The target was an Imm27 family immunity protein from Sphingobacteriaceae.

Target sequence: MNFSKNEKELIGHWEFRDGKMNDDENAKRVEWLIKNHLKKVGSDESGWDILYIDPEDNRLWELIYFHGEMHGGGPPSLVNISEEEADKKYPNHLPY

Starting antibody Fv (heavy chain, HC, and light chain, LC, each numbered sequentially): VH: EVQLVESGGGLVQPGGSLRLSCAASGFTINDYTMHWVRQAPGKGLEWVASIRPSIGSTYYADSVKGRFTISADTSKNTAYLQMNSLRAEDTAVYYCARLIDYTGNYDEDAYWGQGTLVTVSS VL: DIQMTQSPSSLSASVGDRVTITCRASQSIFDLLAWYQQKPGKAPKLLIYSASSLQSGVPSRFSGSRSGTDFTLTISSLQPEDFATYYCQQSASFLYTFGQGTKVEIK

A model of the two together, with the target as the first chain:
């Protein structure tokens, strides 16, 4: 499911079901977007955060694991980032 | 070993139709974006169309939109290009390709077929 | 659509010369650019992806770089087998585009 114009974040969570932790709807949608729609631009210096572009509207998104200390890195999230902020965090991957 | 084999090229009159096939082996086309790229005699490469079979998304160059249809039959591991309302300027070698598209778990390789010639002439 | 303006359209150079080919994108494409080599009668061959990453099996005399929306393919010491036409290709959009090509002739 592609982003709407008003979306600024898609925060994934784990939910407990059937005796184990599972991705919630948002985490599943994050994984669909990075597999099928978003184009990977590159990672930050740490290698943890990954910059993507949405080719429909050229908005930039970061794949972030807010609870990266958890098993498997925790649930994924996508957060919109401005070109200015992305230039500071991902300087080797932007034209500016 | 990855291979792409195009077929279906030939001589056709303006306004006619032709269907190209791209048989893939060594990988499952459902997992990738498949492309058609053409090259008119003595000219450069022109991207024509793409399909991502797993989600059914298709995209077309403006020059062919409304006339060409890309499709895939994942059970035969084959992509197709249906070309209708052909014009003289559609004369080209047509390549099937798996290009790096930076989406999902893409491989860092590109693969091309040998091409099939389509000639549109009165 | 993203236009790729490639220059020069042709060049002649001697074996051993340093050759530089450029592509300019009409908008930001990040590093999502590939360089291809094509010899007459053959399908294109990938040389470089992600603007600067050398494809496996490609000689190290080939390199790619980016400055803003300007992309450069460099052949550090031209060899006889480098007679070919070179194309850039962007993948930042779902509407992919190629540069018009640069024919390299050895003289």
């Amino acid at each position: 499911m592609n982003f709407s114009k008003n979306e600024k974040e898609l925060i994934g969570h784990w939910e407990f079901r059937d005796g184990k932790m599972n991705d919630d709807e948002n985490a599943k949608r994050v994984e669909w977007l990075i597999k099928n729609h978003l184009k990977k631009v590159g990672s930050d210096e740490s290698g943890w955060d990954i910059l993507y572009i949405d080719p429909e509207d050229n908005r930039l998104w970061e794949l972030i694991y807010f609870h990266g200390e958890m098993h498997g890195g925790g649930p994924p999230s996508l957060v919109n980032i401005s070109e200015e902020e992305a230039d500071k965090k991902y300087p080797n991957h932007l034209p500016y | 070993e990855v291979q792409l084999v195009e077929s279906g090229g030939g001589l056709v009159q303006p306004g006619g139709s032709l269907r190209l096939s791209c048989a893939a082996s060594g990988f499952t086309i459902n997992d990738y974006t498949m492309h058609w790229v053409r090259q008119a005699p003595g000219k450069g490469l022109e991207w024509v169309a793409s399909i991502r079979p797993s989600i059914g998304s298709t995209y077309y160059a403006d020059s062919v939109k409304g006339r060409f249809t890309i499709s895939a039959d994942t059970s035969k591991n084959t992509a197709y290009l249906q070309m209708n309302s052909l014009r003289a300027e559609d004369t080209a070698v047509y390549y099937c390709a798996r290009l790096i598209d930076y989406t999902g778990n893409y491989d860092e390789d590109a693969y091309w077929g040998q091409g099939t010639l389509v000639t549109v002439s009165s | 659509d993203i236009q790729m303006t490639q220059s020069p359209s042709s060049l002649s150079a001697s074996v051993g010369d340093r050759v530089t080919i450029t592509c300019r994108a009409s908008q930001s494409i990040f590093d999502l650019l590939a360089w291809y080599q094509q010899k007459p009668g053959k399908a294109p061959k990938l040389l470089i992806y992600s603007a600067s990453s050398l494809q496996s099996g490609v000689p190290s005399r080939f390199s790619g770089s980016r400055s803003g929306t300007d992309f450069t393919l460099t052949i550090s010491s031209l060899q006889p087998e480098d007679f070919a036409t070179y194309y850039c290709q962007q993948s930042a959009s779902f509407l992919y585009t190629f540069g018009q090509g640069t024919k390299v002739e050895i003289k």

All structures and binding outcomes described here were computed predictions, not measurements.

Design 1, LC Ser28→Ala/Leu32→Phe/Ala92→Leu/Phe94→Tyr, came out ahead of the starting antibody in the prediction. LC Phe32 and Leu92 both reached target Ile53, and the Leu92 backbone hydrogen-bonded to target Lys39. LC Tyr94 added a hydrogen bond to the target His37 backbone, while Ala28 stayed against target Pro95. Fuller hydrophobic packing may have offset two lost HC backbone bonds. This design became the incumbent.

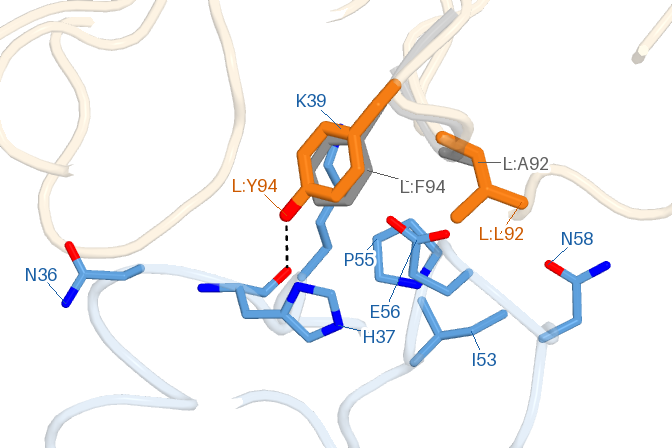
LC Phe94→Tyr/Ala92→Leu near target His37, Lys39 and Ile53, with old side chains gray, new ones orange and target residues blue. Dashes in these pictures mark polar contacts in a single prediction; the text goes by what most predictions agree on, which may be fewer bonds.

Design 2, HC Arg52→Gln with LC Ala28→Leu/Phe32→Tyr/Leu92→Ile, was expected to be a much weaker binder than the incumbent. LC Tyr32 left target Lys39 and Ile53 to bond with the backbone of target Lys40 and Val41, and LC Leu28 moved from target Pro95 to Glu83 and Asp87. The antibody shifted, and HC Asp101 lost its bond to target Lys39. The new contacts apparently did not compensate.

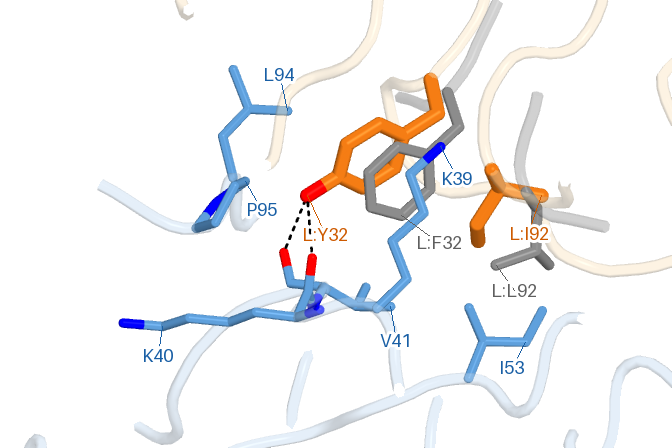
LC Phe32→Tyr/Leu92→Ile near target Lys39, Lys40, Val41 and Ile53, with the old binder laid onto the new pose.

Design 3, HC Asp101→Glu with LC Phe30→Trp/Phe32→Gln/Tyr94→Arg, was predicted to be very harmful and gave no reliable complex. LC Phe30 had lain among target Val41, Ile53, Leu60, Leu94 and Pro95. Tryptophan may have crowded this hydrophobic patch, or the polar replacements for two other rings may have weakened the packing.

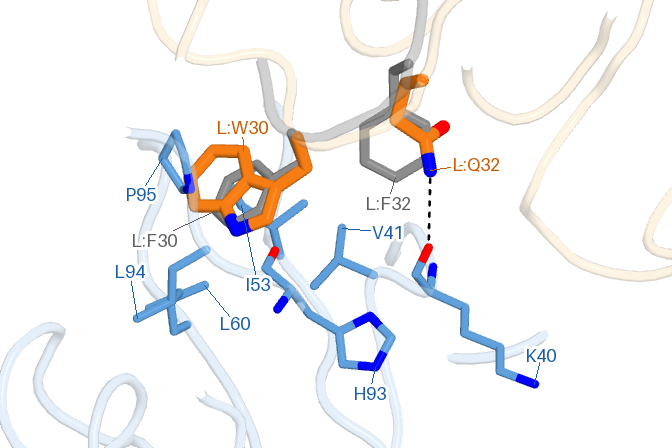
LC Phe30→Trp/Phe32→Gln near target Val41, Ile53, Leu60 and Leu94.

Design 4, HC Ser57→Thr with LC Phe30→Tyr/Asp31→Asn/Tyr94→Phe, left predicted binding essentially unchanged. LC Tyr30 covered most of the same patch, and LC Phe94 packed against target His37 without the hydrogen bond. HC Thr57 and LC Asn31 made little or no contact. Retaining both rings seemed to preserve the fit, and the incumbent stayed.

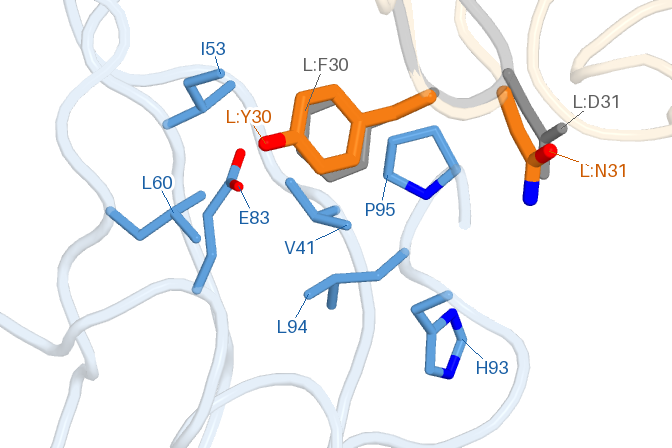
LC Phe30→Tyr/Asp31→Asn near target Ile53, Leu60, His93 and Leu94.

In design 5, HC Ile55→Asp with LC Phe30→Tyr, predicted binding was improved. HC Asp55 rested against target Trp32, where isoleucine had touched Asn36, and LC Tyr30 traded target Leu60 for His93. HC Arg52, Tyr102 and Thr103 gained hydrogen bonds to the target backbone at Asn36, Lys40 and Lys35, respectively, suggesting a better-seated HC. Both swaps were carried forward, their separate effects unknown.

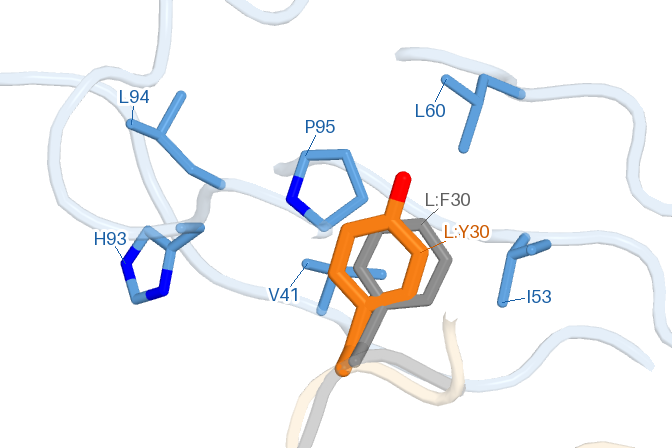
LC Phe30→Tyr beside target Val41, Ile53, His93, Leu94 and Pro95.

Design 6, HC Asn30→Ser/Thr33→Asn/Asp101→Glu with LC Gln55→Lys, was expected to be a stronger binder. HC Glu101 kept the backbone bond to target Lys39 and added a salt bridge, plausibly because its extra methylene brought the carboxylate within reach. The other swapped residues had no persistent target contact, although indirect effects could not be excluded. This design became the incumbent.

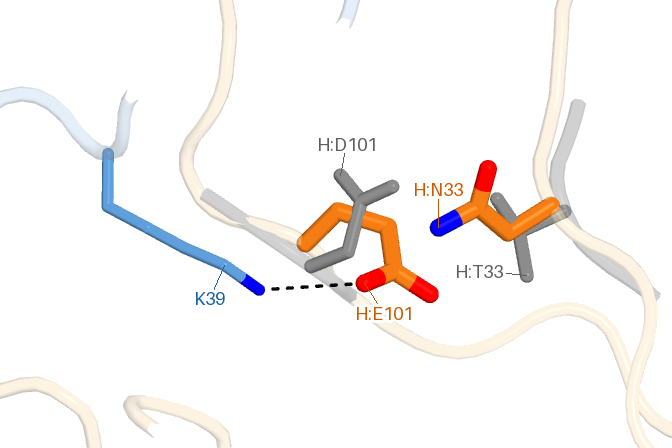
HC Asp101→Glu/Thr33→Asn with target Lys39.

Design 7, LC Tyr30→His/Leu92→Ile/Ser93→Val/Tyr96→Gln, came out far behind in the prediction. The smaller, more polar LC His30 bonded to the target His93 backbone but lost target Ile53 and Pro95. LC Ile92 still met target Ile53, and Val93 packed against target Pro55. LC Gln96 lost tyrosine's light touch on target Lys39, and the HC Glu101 salt bridge disappeared, so both packing and charge pairing may have suffered.

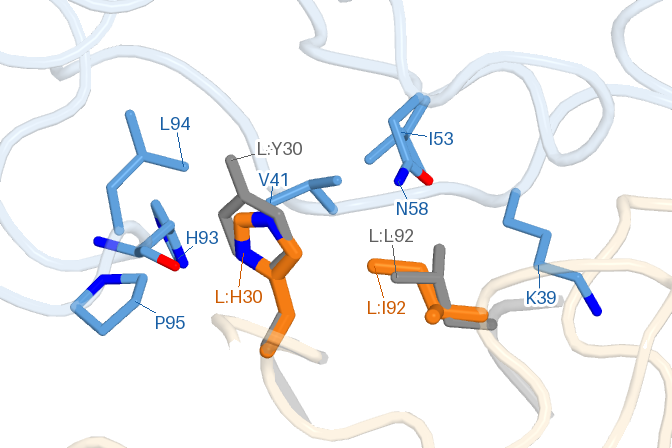
LC Tyr30→His/Leu92→Ile near target Val41, Ile53, His93 and Leu94.

Design 8, HC Tyr59→Arg/Tyr102→Leu with LC Phe32→Ile/Leu92→Trp, was expected to hurt severely. No dependable placement emerged. The swaps removed the HC tyrosine bonded to target Glu56 and the LC ring spanning target Lys39, Lys40, Val41 and Ile53. They also put a bulky indole at LC 92, beside target Ile53, where it may not have fitted.

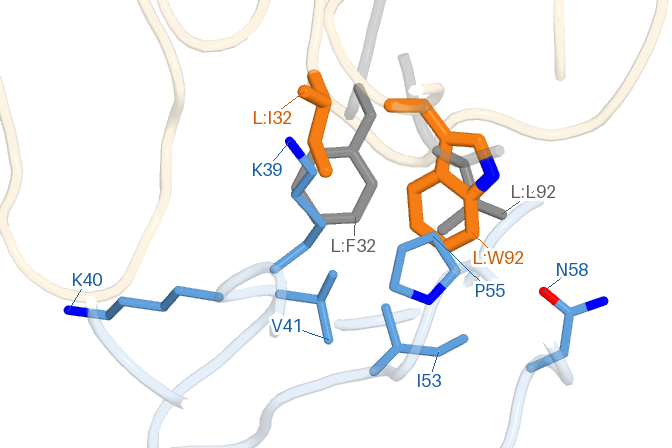
LC Leu92→Trp/Phe32→Ile near target Lys39, Val41 and Ile53.

For design 9, HC Glu101→Tyr/Tyr102→Lys with LC Tyr30→Phe/Phe32→Arg, predicted binding was sharply reduced, and the complex could not be modelled with confidence. Removing an acid and adding two positive charges near target Lys39 and Lys40 probably created repulsion. LC Phe30, present in earlier incumbents, was a less likely cause.

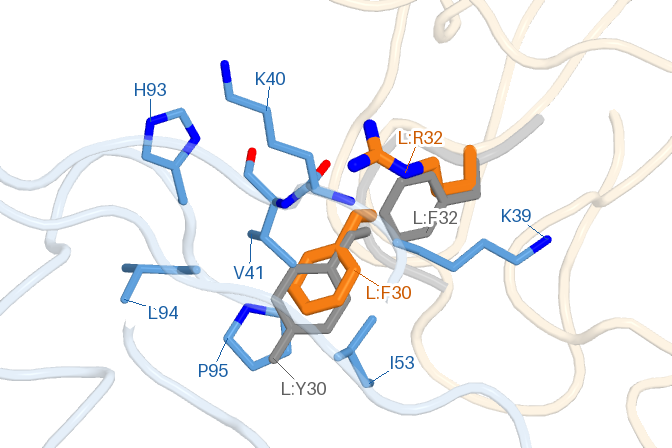
LC Tyr30→Phe/Phe32→Arg near target Lys39, Lys40 and Val41, with the variant laid onto the earlier design's pose.

Design 10, HC Ser54→Thr/Glu101→Thr with LC Phe32→Val/Leu92→Tyr, was predicted to be highly harmful, leaving the antibody's position uncertain. Threonine at HC 101 could not form a salt bridge with target Lys39, and valine at LC 32 was probably too small to cover the surface beneath the former ring.

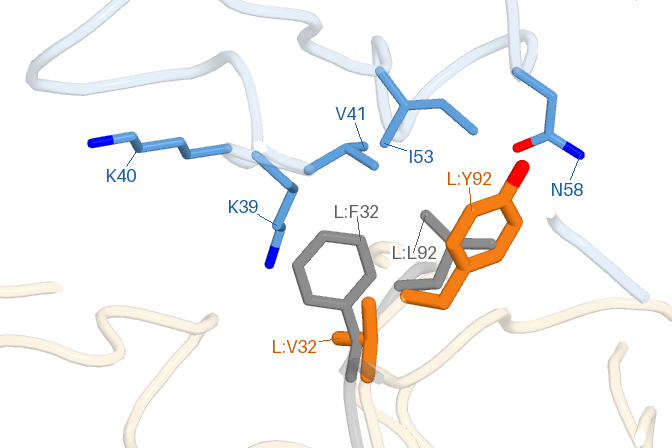
LC Phe32→Val/Leu92→Tyr near target Lys39, Val41 and Ile53, with the variant laid onto the earlier design's pose.

Design 11, HC Glu101→Ala with LC Tyr30→Val, was expected to be a far weaker binder. HC Ala101 kept the backbone bond to target Lys39 but lost the salt bridge. LC Val30 only grazed the patch that tyrosine had covered, and LC Arg66 lost its bond to the target Pro95 backbone. Hydrophobicity without reach seemed insufficient at LC 30, although the two swaps were not separated.

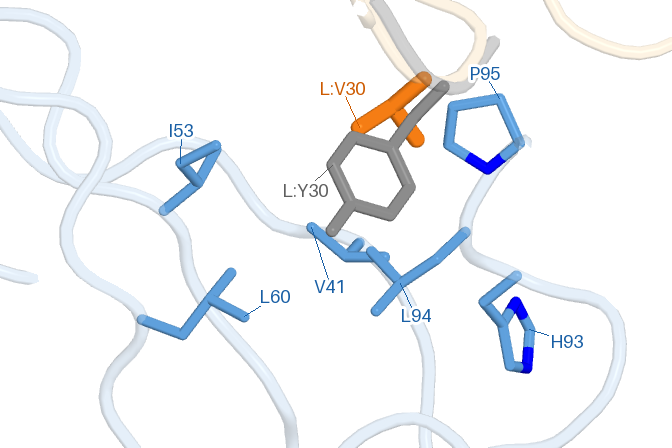
LC Tyr30→Val near target Val41, Ile53, His93, Leu94 and Pro95.

Design 12, HC Ser54→Ala/Tyr59→Asp/Glu101→Asp with LC Phe32→Trp, fell far behind in the prediction. The shorter HC Asp101 scarcely reached target Lys39, and HC Asp59 lost the bond to target Glu56, which it might also have repelled. LC Trp32 bonded to the target Lys40 backbone but gave up target Val41 and Ile53. HC Ala54 packed against target Asn36, while HC Arg52 lost several contacts.

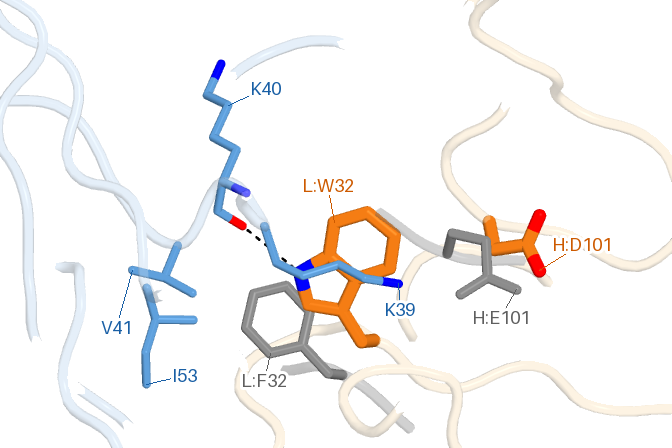
LC Phe32→Trp and HC Glu101→Asp near target Lys39, Lys40, Val41 and Ile53.

Predicted binding was greatly reduced in design 13, HC Tyr102→Met with LC Tyr30→His/Ser91→Ala/Leu92→Val. HC Met102 lost the backbone bond to target Lys40, suggesting that the side chain helped position this loop. LC His30 retained only target Val41. LC Ala91 and Val92 kept their predecessors' contacts, but LC Phe32 lost target Ile53.

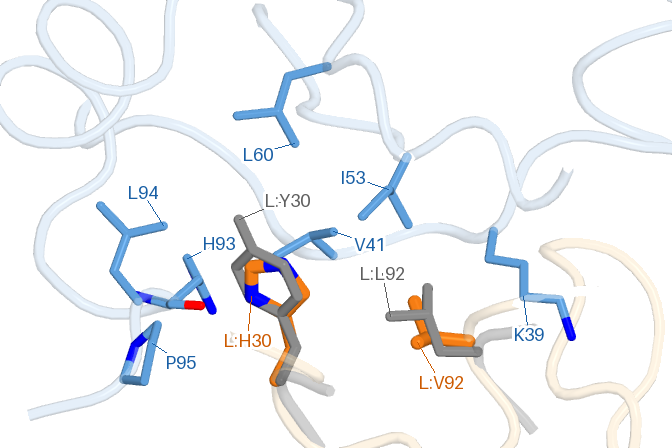
LC Tyr30→His/Leu92→Val near target Val41, Ile53 and Leu94.

Design 14, HC Ser54→Leu/Asp55→Thr/Glu101→Gln with LC Tyr30→Phe, was expected to hurt badly. Neutral HC Gln101 lost both interactions with target Lys39, and HC Leu54 and Thr55 only brushed the target helix. The antibody shifted, and HC Arg52 lost contacts with target Asn2, Trp32 and Asn36. LC Phe30 still covered its patch, pointing to the HC swaps as the likelier cause.

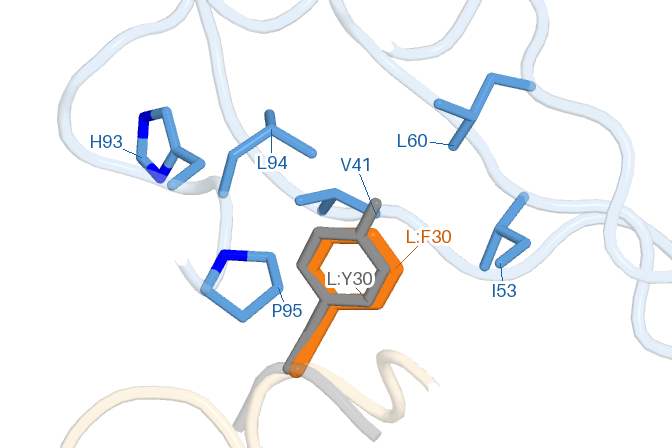
LC Tyr30→Phe beside target Val41, Ile53, Leu60, His93 and Leu94.

Design 15, HC Arg52→Lys/Glu101→Asp with LC Ala28→Ser/Ser91→Asp, was predicted to be strongly harmful. HC Arg52 had engaged target Asn2, Trp32, Asn36 and His37, whereas lysine, lacking the broad guanidinium group, held only His37. HC Asp101 lost target Lys39, and LC Ser28 lost target Tyr96. LC Asp91 kept its backbone bond to target Lys39 but formed no salt bridge. Conserving charge at HC 52 and 101 therefore seemed insufficient.

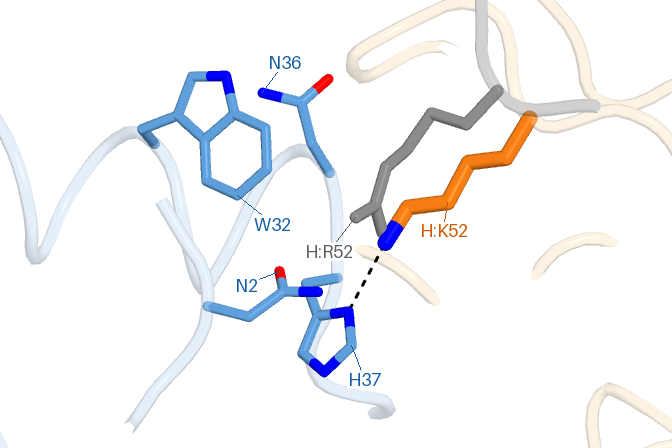
HC Arg52→Lys near target Asn2, Trp32, Asn36 and His37.

The best overall was design 6, which also carried the swaps of designs 1 and 5. Its interface was modelled confidently, and it was expected to be a much stronger binder than the starting antibody.

Final sequence: VH: EVQLVESGGGLVQPGGSLRLSCAASGFTISDYNMHWVRQAPGKGLEWVASIRPSDGSTYYADSVKGRFTISADTSKNTAYLQMNSLRAEDTAVYYCARLIEYTGNYDEDAYWGQGTLVTVSS VL: DIQMTQSPSSLSASVGDRVTITCRASQAIYDFLAWYQQKPGKAPKLLIYSASSLKSGVPSRFSGSRSGTDFTLTISSLQPEDFATYYCQQSLSYLYTFGQGTKVEIK

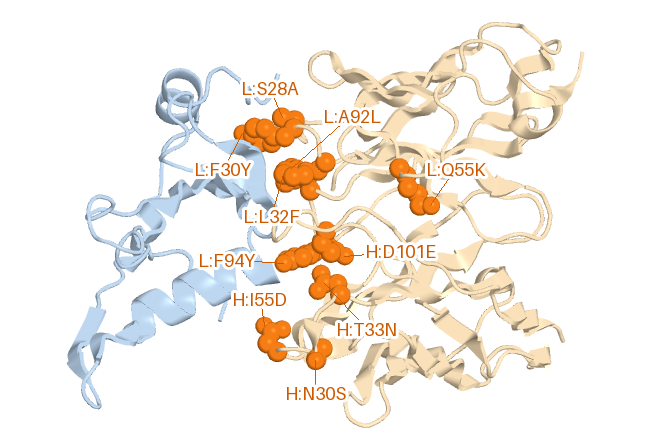
The final complex, with the target pale blue, the binder pale orange and side chains differing from the start as orange spheres.

The predictions favored a binder that anchored target Lys39 while covering the hydrophobic surface beside it. Glutamate at HC 101 supplied the salt bridge, and the backbones of HC 101, HC 102 and LC 91 bonded to target Lys39 or Lys40. Around target Val41 and Ile53, the preferred residues were tyrosine or phenylalanine at LC 30, phenylalanine at LC 32 and leucine at LC 92. The target helix from Trp32 to His37 was best served by arginine at HC 52, with aspartate at HC 55. Tyrosines at HC 59 and LC 94 supplied hydrogen bonds to target Glu56 and His37, respectively.

The predictions disfavored designs that shortened or neutralized HC Glu101, replaced HC Arg52 or Tyr102, or added positive charge near the target lysines. They also disfavored smaller side chains or tryptophan at LC 30 and 32, and β-branched or aromatic residues at LC 92. Because every design combined several swaps, these preferences remained inferences about individual positions.